Editing an antibody against a DUF2164 domain protein, one variant at a time

The target is a bacterial DUF2164 domain-containing protein, and the binder is an antibody Fv with a heavy chain (HC) and a light chain (LC). Every structure here is computed, and so is every binding effect: plausible as they are, these are predictions, not measurements. Residues are numbered sequentially along each chain.

Target sequence: MKKRSVLDTITLEKAERETLIAEIQTYFSVERDEVLGTIAADMILDFFLDTLGKVTYNKALSDSKYWFQKRLEEISYDYDLLYKKGRS

The site is the target's helical stretch from T19 to R32 and the loop that follows, D33 to L36. It mixes acidic residues (E23, E31, D33, E34), one basic residue (R32), and small or greasy ones (A22, V30, V35, L36). In the starting design, LC lies mostly along the helical part, while HC covers its end and the loop.

Starting design, HC then LC: VH: EVQLVESGPGLVQPSQSLSITCTVSGFSLTDYSVHWVRQSPGKGLEWLGVIYSSGTTSYNAAFISRLSITKDNSKSQVFFKMNSLQPNDTAVYYCDRRVQGGEQTAYWGQGTLVTVSA VL: DVLMTQSPLSLPVSLGDQASISCRSSQTTDLILADSAIEWYLQKPGQSPKLLIYKLSKRAYGVPDRFSGSGSGTDFTLKISRVEAEDLGVYYCFQRLPDSKTFGGGTKLEIK

Structure prediction before any mutation:
């Protein structure tokens, strides 16, 4: 069994969790005309962090990696211009 | 056809309790919440409270000490009770079903006038 | 307590004019979904309120496209592009957050 590490989980600061719990409660109020308790909203938040959160986190890393790779290619190309050109 | 109909006493003496019944049809109280709103000349529309499909209630803080909302799912009735009425509680009282989910409309009763004699 | 302040209180118009009604919440929130908690109602004389706009900008069933809702944060607006006689009455905004369910004070749309 693979051991979970800090890098394997998405963790949130206390204030961030409280805001997202309130967002989830607001969703249920607006969309379902329902009251959702804090414990239930917190459980739903954890579910989304384990599912959607990981998908979006990995998507963001992939997009960032692609951007960074393009910048590295540009730097490498510019670096090649530093070579002294021969005579003749 | 979705309908909500309020039935109340019309006239209430000061310090007495108000009881209004909202009878609903065309939907189940196990699927929808019912809200209560009143309208007075001085204050326009005021939200009073809600009973959710689960039976849980929530009340406007200004009314929580004297307001109770209950329901009977099998009779399709919601019961509004407010204690200690005063002349400034004179208003039209509505029950309503708010828009939810993928729906595109809300439903209101016709309202019932409650007058608290001076 | 959260207050919803509407302006103007009375809006005299000529038929065919554009009308704009403002609603301001007394409380700021960081919640992304808070804007979607805004609804607009029209109450014509002798009638119950009717839903015009829900989820900030969505028109209720049967509401003409001359009605539009917008806003963010604490400031919300209902616009009527060409006022017709059937549009006259009192307009109310409403916020339906879990801990704050509050109507605005109303705006009476009336003929000049």
């Amino acid at each position: 069994m693979k051991k979970r590490s800090v890098l394997d989980t998405i963790t949130l600061e206390k204030a961030e969790r409280e805001t997202l719990i309130a967002e989830i409660q607001t969703y249920f109020s607006v969309e379902r005309d329902e009251v959702l308790g804090t414990i239930a909203a917190d459980m739903i938040l954890d579910f989304f962090l384990d599912t959607l959160g990981k998908v979006t986190y990995n998507k963001a890393l992939s997009d960032s990696k692609y951007w960074f790779q393009k910048r590295l290619e540009e730097i490498s190309y510019d670096y090649d211009l530093l070579y002294k050109k021969g005579r003749s | 056809e979705v309908q909500l109909v309020e039935s109340g006493p019309g006239l209430v003496q000061p310090s007495q309790s108000l009881s209004i019944t909202c009878t609903v049809s065309g939907f189940s109280l196990t699927d929808y919440s019912v809200h209560w709103v009143r309208q007075s000349p001085g204050k326009g529309l005021e939200w009073l409270g809600v009973i959710y499909s689960s039976g849980t209630t929530s009340y406007n803080a200004a009314f929580i000490s004297r307001l109770s909302i209950t329901k009977d799912n099998s009779k399709s009735q919601v019961f509004f009770k407010m204690n200690s009425l005063q002349p400034n509680d004179t208003a039209v009282y509505y029950c309503d079903r708010r828009v939810q989910g993928g729906e595109q409309t809300a439903y209101w009763g016709q309202g019932t006038l409650v007058t608290v004699s001076a | 307590d959260v207050l919803m302040t509407q302006s103007p209180l009375s809006l005299p118009v000529s038929l065919g004019d554009q009308a704009s009604i403002s609603c301001r919440s007394s409380q700021t929130t960081d919640l992304i979904l808070a804007d979607s908690a805004i609804e607009w109602y029209l109450q014509k004389p002798g009638q119950s309120p009717k839903l015009l706009i829900y989820k900030l900008s969505k028109r209720a069933y049967g509401v003409p496209d001359r009605f539009s809702g917008s806003g963010s944060g604490t400031d919300f607006t209902l616009k009527i592009s060409r006022v017709e006689a059937e549009d006259l009455g009192v307009y109310y905004c409403f916020q339906r957050l879990p801990d704050s369910k509050t109507f605005g004070g109303g705006t009476k749309l009336e003929i000049k």

Each variant below is built on the working design, the best so far, and compared with it.

1. The first variant combines H to N at position 35 of HC with L to K at position 97 of LC. H35 hydrogen-bonds to the target's D33 and packs against it; L97 only grazes T26 and S29. HC H35N with LC L97K: a worse binder, by prediction. The working design stays as it was. The model gives no dependable contacts for either new residue. Asparagine is smaller than histidine and may cover D33 less well, but the two edits can't be separated.

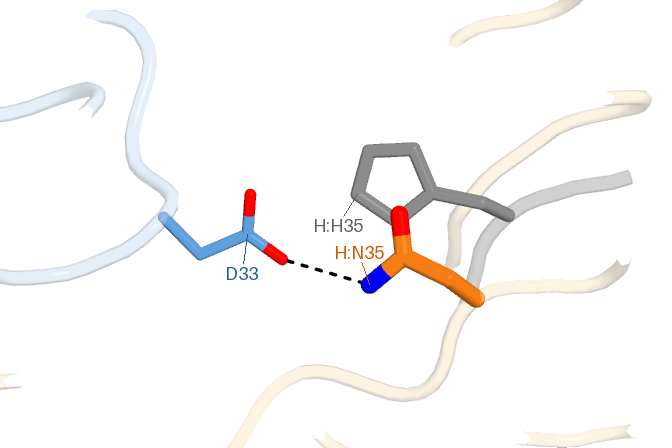
HC H35N beside the target's D33, with the old side chain in gray, the new one in orange and the target residue in blue. Throughout, dashed lines are the polar contacts of just the one model drawn; the discussion ignores those that don't recur across predictions.

2. This variant makes three edits: S to I at position 33 of HC, and A to S at position 34 and P to N at position 98 of LC. S33's side chain hydrogen-bonds to the backbone of D33, A34 lightly touches T26, and P98 packs on Q25, T26 and S29. In the event of these edits, affinity for the target will probably decrease, and by a lot. The working design is unchanged. The new contacts can't be placed reliably. One likely factor is that isoleucine cannot make serine's side-chain hydrogen bond.

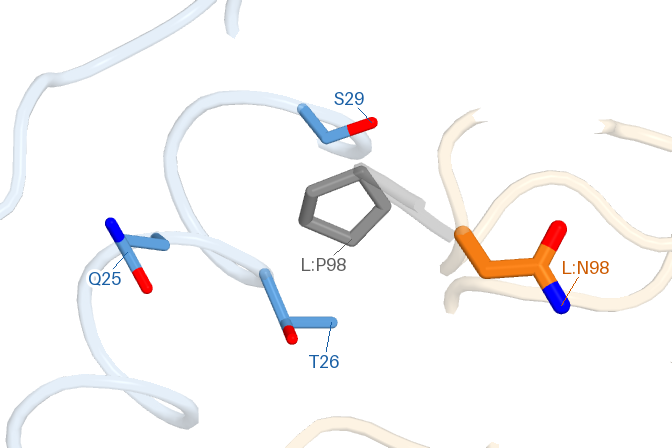
LC P98N, laid onto the earlier design's pose, near the target's Q25, T26 and S29.

3. Next come R to N at position 98 of HC, L to I at position 31 of LC and I to T at position 32 of LC. R98 has slight contact with D33, L31 packs on T19, A22 and E23, and I32 hydrogen-bonds to E23 through its backbone. It would seem that this trio leaves predicted affinity about where it was, so the working design is kept. I31 packs on the same three residues as leucine did, and T32 adds a side-chain hydrogen bond to E23. Elsewhere, LC R96 loses its backbone hydrogen bond to S29 and its packing on V30, which may offset that gain.

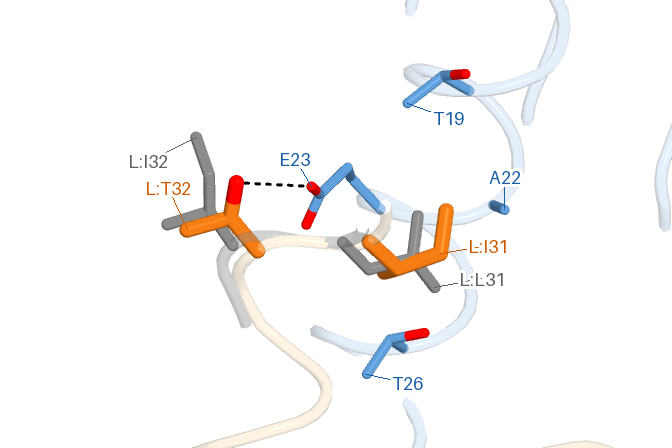
LC L31I and I32T facing the target's T19, A22, E23 and T26.

4. Here Y becomes H at position 52 of HC, L becomes K at position 31 of LC, and L becomes N at position 97 of LC. Y52 packs across D33, E34 and V35, L31 packs on T19, A22 and E23, and L97 makes marginal contact with T26 and S29. With these edits, predicted binding comes out far weaker than for the working design, which carries on. No trustworthy contacts emerge for the new residues. Swapping greasy L31 for a charged lysine probably costs packing, though its share of the loss is unknown.

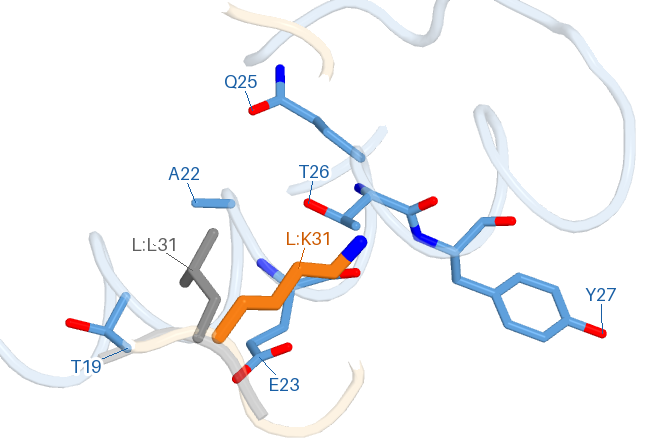
LC L31K, laid onto the earlier design's pose, among the target's T19, A22, E23, Q25, T26 and Y27.

5. The edits are S to K at position 33 and R to T at position 98 of HC, plus R to G at position 96 of LC. S33 hydrogen-bonds to the backbone of D33, and R98 brushes D33. R96 does much more: it forms a salt bridge with D33, packs on V30, and hydrogen-bonds to S29 and V30. Variant against working design, as modelled: much worse. Nothing is carried forward. The variant's own contacts are too uncertain to read, but glycine has no side chain with which to replace arginine's salt bridge, a probable part of the loss.

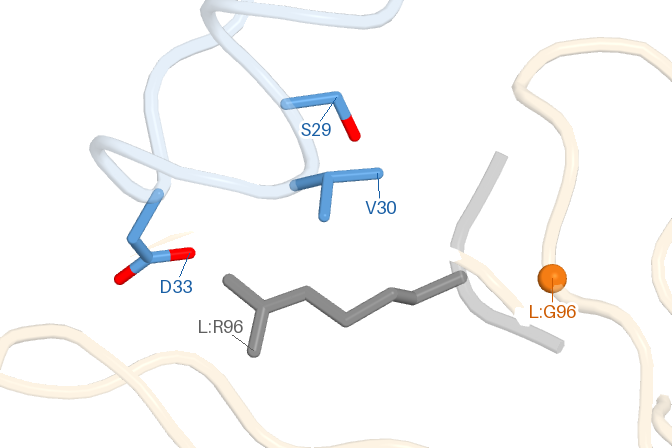
LC R96G near the target's S29, V30 and D33.

6. This variant pairs G to F at position 101 of HC with L to V at position 33 of LC. G101 shares a backbone-to-backbone hydrogen bond with E31. L33 bonds to E23 through its backbone and packs on T26 and Y27. Model output for the pair: impaired binding to the target, so the working design stands. Where the new residues settle is unclear. Phenylalanine is far bulkier than glycine and may crowd the close approach to E31, while valine offers less surface than leucine.

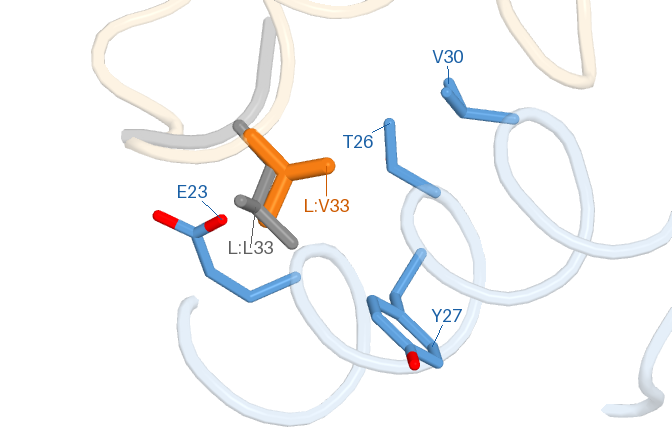
LC L33V near the target's E23, T26, Y27 and V30.

7. A single edit: P to Q at position 98 of LC. P98 packs on Q25, T26 and S29. LC P98Q: a better binder, by prediction, and it becomes the working design. Q98 packs on Q25, V35 and L36, and its side chain hydrogen-bonds to the backbone of L36. LC L97 now packs on T26, though LC K55 no longer packs on E31. The likely reason is polarity: glutamine's side chain can hydrogen-bond, and proline's cannot.

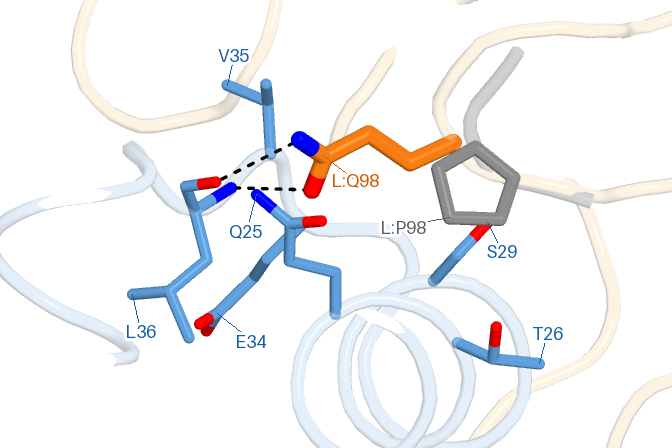
LC P98Q with the target's Q25, T26, S29, E34, V35 and L36.

8. On that design, L becomes I at position 97 and D becomes N at position 99, both in LC. L97 packs on T26, while D99 has no lasting contact with the target. In the event of these two edits, affinity will probably increase, and the variant becomes the working design. N99 packs on V35 and hydrogen-bonds to the backbone of L36. Q98 gives up its own contacts with those two residues, packing on A22 and hydrogen-bonding to Q25 instead. I97 touches T26 only lightly, so the new contacts at 99 are the likelier source of the gain, though the edits were not tested apart.

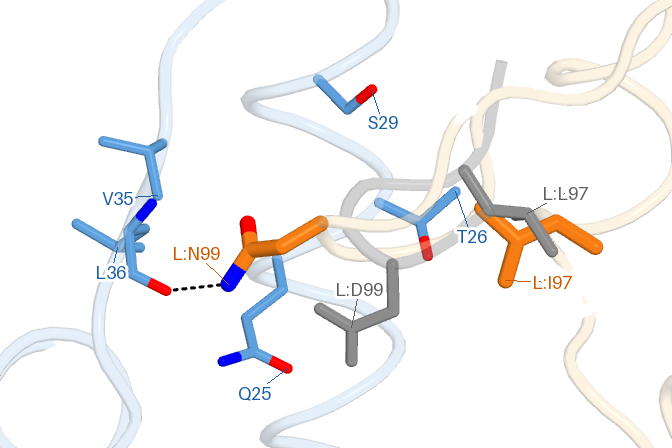
LC L97I and D99N by the target's Q25, T26, S29, V35 and L36.

9. Three edits: S to R at position 33 and G to A at position 101 of HC, and L to Y at position 31 of LC. S33 hydrogen-bonds to the backbone of D33, G101 to that of E31, and L31 packs on T19, A22 and E23. It would seem that the trio leaves predicted affinity far lower, and the working design is retained. Yet contacts are plentiful: R33 bonds to the backbones of R32 and D33, A101 keeps its bond and packs on E31, and Y31 hydrogen-bonds to T26. HC Y52 loses its packing on D33 and V35. Bulky R33 may disturb that neighborhood, but the contacts don't explain so large a drop.

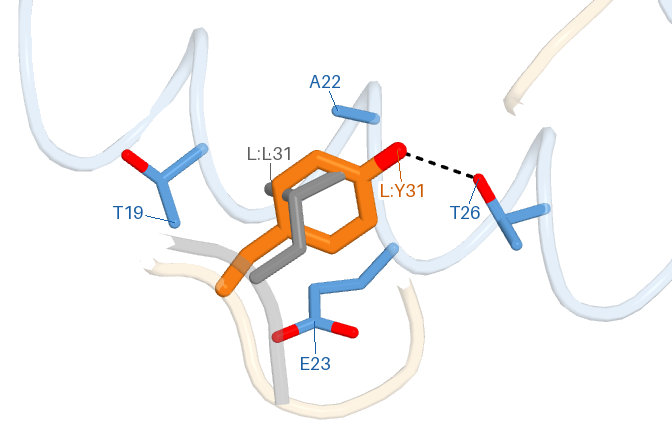
LC L31Y against the target's T19, A22, E23 and T26.

10. Now a lone edit, Q to P at position 98 of LC. In the working design Q98 packs on A22 and Q25, hydrogen-bonds to Q25 through its side chain and bonds to T26 through its backbone. With LC Q98P, predicted binding comes out far weaker than for the working design, which is kept. Proline's contacts can't be resolved with confidence. It has no side-chain group to replace glutamine's hydrogen bond, which probably explains part of the fall.

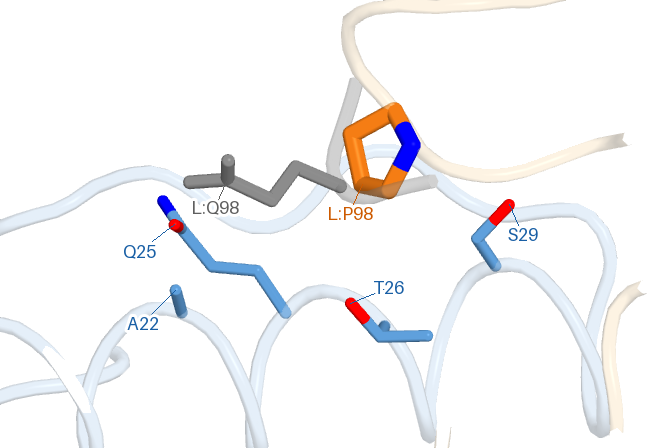
LC Q98P near the target's A22, Q25, T26 and S29.

11. S becomes M at position 58 of HC, and I becomes Y at position 32 of LC. S58 just reaches V35; I32 holds E23 through a backbone hydrogen bond. Variant against working design, as modelled: worse. The working design remains. M58 loses steady touch with the target, while Y32 keeps the backbone bond and also packs on E23. The extra packing evidently doesn't compensate in the model, and the contacts don't show which edit does the harm.

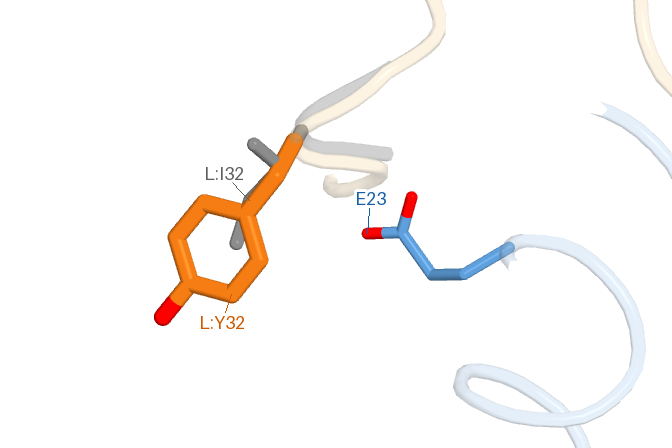
LC I32Y beside the target's E23.

12. Two HC edits: S to R at position 33 and R to K at position 98. S33 hydrogen-bonds to the backbone of D33, and R98 meets D33 only at the edge. Model output for the pair: impaired binding to the target, with no change to the working design. R33 bonds to the backbones of R32 and D33 and packs on D33, while K98 is as peripheral as arginine was. HC Y52 no longer packs on D33, perhaps because the larger R33 takes up that space.

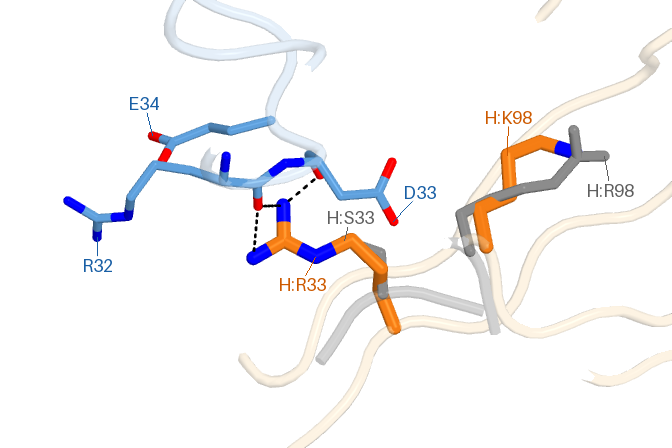
HC S33R and R98K around the target's R32, D33 and E34.

13. Three HC edits: S to A at position 33, Y to D at position 52 and Q to R at position 100. S33 hydrogen-bonds to the backbone of D33, Y52 packs on D33, E34 and V35, and Q100 packs on R32 and D33. These three together: a better binder, by prediction, and the new working design. A33 barely meets D33. D52 packs on E34 and V35 and hydrogen-bonds to V35's backbone, R100 packs where glutamine did, S58 now packs on V35, and G101 adds a backbone bond to V30. R100's positive charge near acidic D33 may help, but no single edit can be credited.

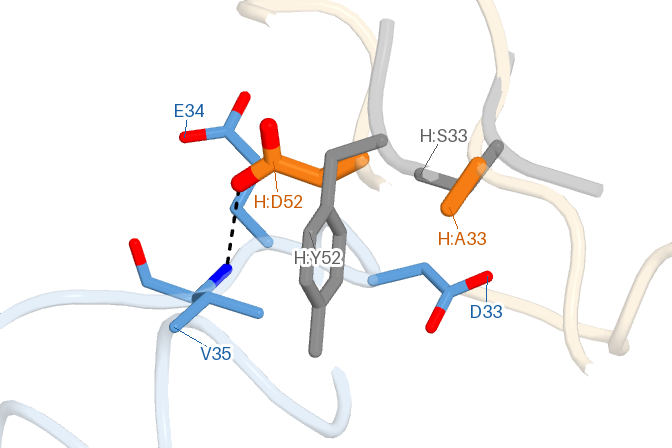
HC S33A and Y52D at the target's D33, E34 and V35.

14. In LC, L becomes S at position 33 and Q becomes Y at position 98. L33 bonds to E23 through its backbone and packs on T26 and Y27; Q98 packs on A22 and Q25, with hydrogen bonds to Q25 and T26. In the event of both edits, affinity will probably decrease, so the working design holds. S33 gains a side-chain hydrogen bond to E23 but loses Y27. Y98 keeps the backbone bond to T26 but loses A22 and the side-chain bond to Q25. The smaller, polar serine probably gives up useful packing.

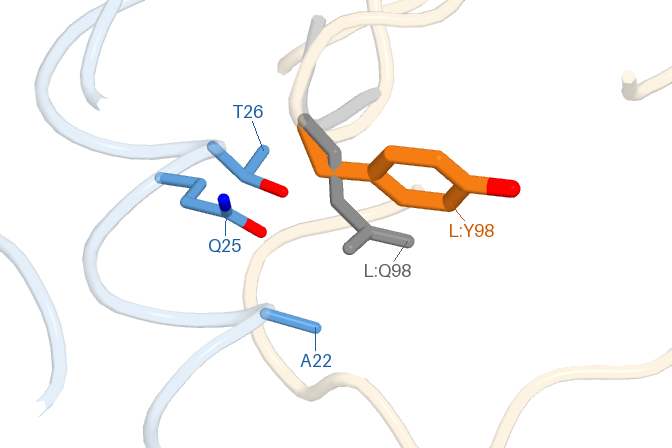
LC Q98Y with the target's A22, Q25 and T26.

15. One edit: L to I at position 31 of LC, where leucine packs on T19, A22 and E23. It would seem that LC L31I leaves predicted affinity about where it was, and the working design is not replaced. I31 keeps A22 and E23 but drops T19. I32 starts to pack on E23, while N99 stops packing on V35. Leucine and isoleucine are similar in size and greasiness, which fits the flat result.

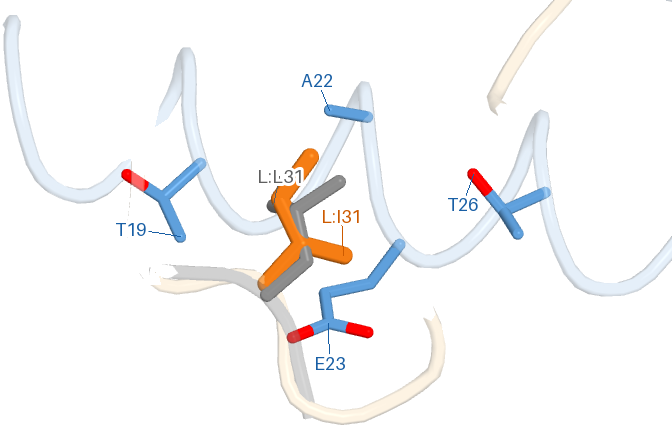
LC L31I over the target's T19, A22, E23 and T26.

16. R becomes P at position 100 of HC, while in LC R becomes K at position 96 and N becomes D at position 99. R100 packs on R32 and D33. R96 forms a salt bridge with D33, bonds to S29 and packs on V30, and N99 packs on V35 and bonds to the backbone of L36. With these edits, predicted binding comes out weaker than for the working design, which stays. P100 keeps only R32, K96 loses the salt bridge and its side-chain bond to S29, and D99 has no lasting contact. Those combined losses plausibly account for the result.

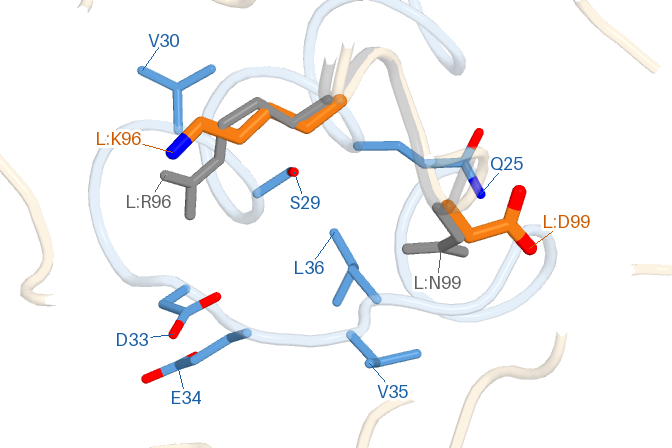
LC R96K and N99D near the target's Q25, S29, V30, D33, E34, V35 and L36.

17. The edits are A to K at position 33 and G to K at position 101 of HC, and N to M at position 99 of LC. A33 scarcely touches D33, G101 shares backbone bonds with V30 and E31, and N99 contacts V35 and L36. Variant against working design, as modelled: worse, so it is not adopted. K33 packs on D33 and E34, K101 packs on E31 but loses the bond to V30, and M99 packs on V35, L36 and G37. Meanwhile HC D52 loses all its contacts with E34 and V35, a likely cost of the crowding nearby.

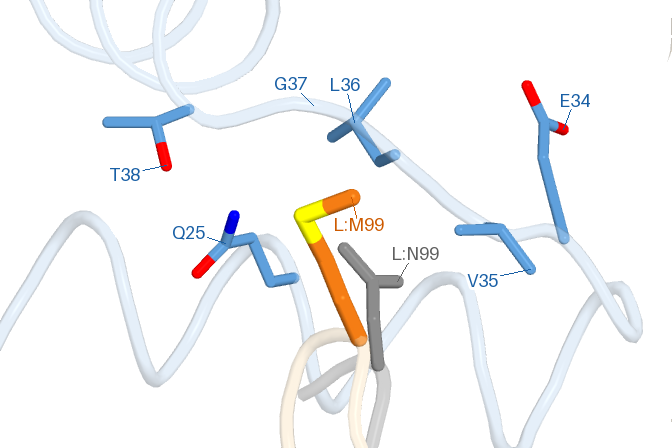
LC N99M beside the target's Q25, E34, V35, L36, G37 and T38.

The best design overall is therefore the one from variant 13. It carries S33A, Y52D and Q100R in HC and L97I, P98Q and D99N in LC. It is predicted to bind far better than the start, with moderate confidence in its interface.

Final design, HC then LC: VH: EVQLVESGPGLVQPSQSLSITCTVSGFSLTDYAVHWVRQSPGKGLEWLGVIDSSGTTSYNAAFISRLSITKDNSKSQVFFKMNSLQPNDTAVYYCDRRVRGGEQTAYWGQGTLVTVSA VL: DVLMTQSPLSLPVSLGDQASISCRSSQTTDLILADSAIEWYLQKPGQSPKLLIYKLSKRAYGVPDRFSGSGSGTDFTLKISRVEAEDLGVYYCFQRIQNSKTFGGGTKLEIK

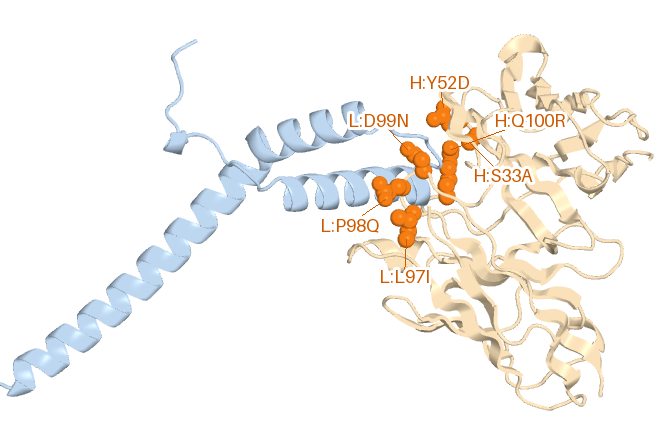
The whole final complex, with the target in pale blue, the binder in pale orange and the side chains that differ from the start as orange spheres.

What this target wants from a binder

The clearest lesson is at LC 98, where the predictions favor glutamine over proline in both direct tests. Asparagine and tyrosine there also appear in losing variants, but always with other edits. Next door at LC 99, they favor asparagine, which reaches V35 and L36; aspartate and methionine fare worse in company.

LC 31 wants a greasy side chain against T19, A22 and E23. Leucine and isoleucine are nearly interchangeable, while lysine and tyrosine appear only in losing sets. LC 33 seems best left as leucine, packed on T26 and Y27. LC 96 seems best as arginine, which pairs with acidic D33; glycine and lysine both lose that salt bridge or any clear sign of it, though neither was tried alone.

On HC, position 33 favors something small, serine or alanine. Isoleucine, lysine and arginine there all sit in losing variants, even when they add contacts. Aspartate at 52 and arginine at 100 belong to the best set, but their separate shares are unknown. Glycine at 101 is the cautious choice for staying close to V30 and E31, since alanine, phenylalanine and lysine all come with losses.

Above all, more contacts do not guarantee stronger predicted binding. The predictions favor polar side chains that reach the loop backbone at V35 and L36, greasy packing along the helix, and arginine near D33, and they disfavor bulk where HC comes close to the target.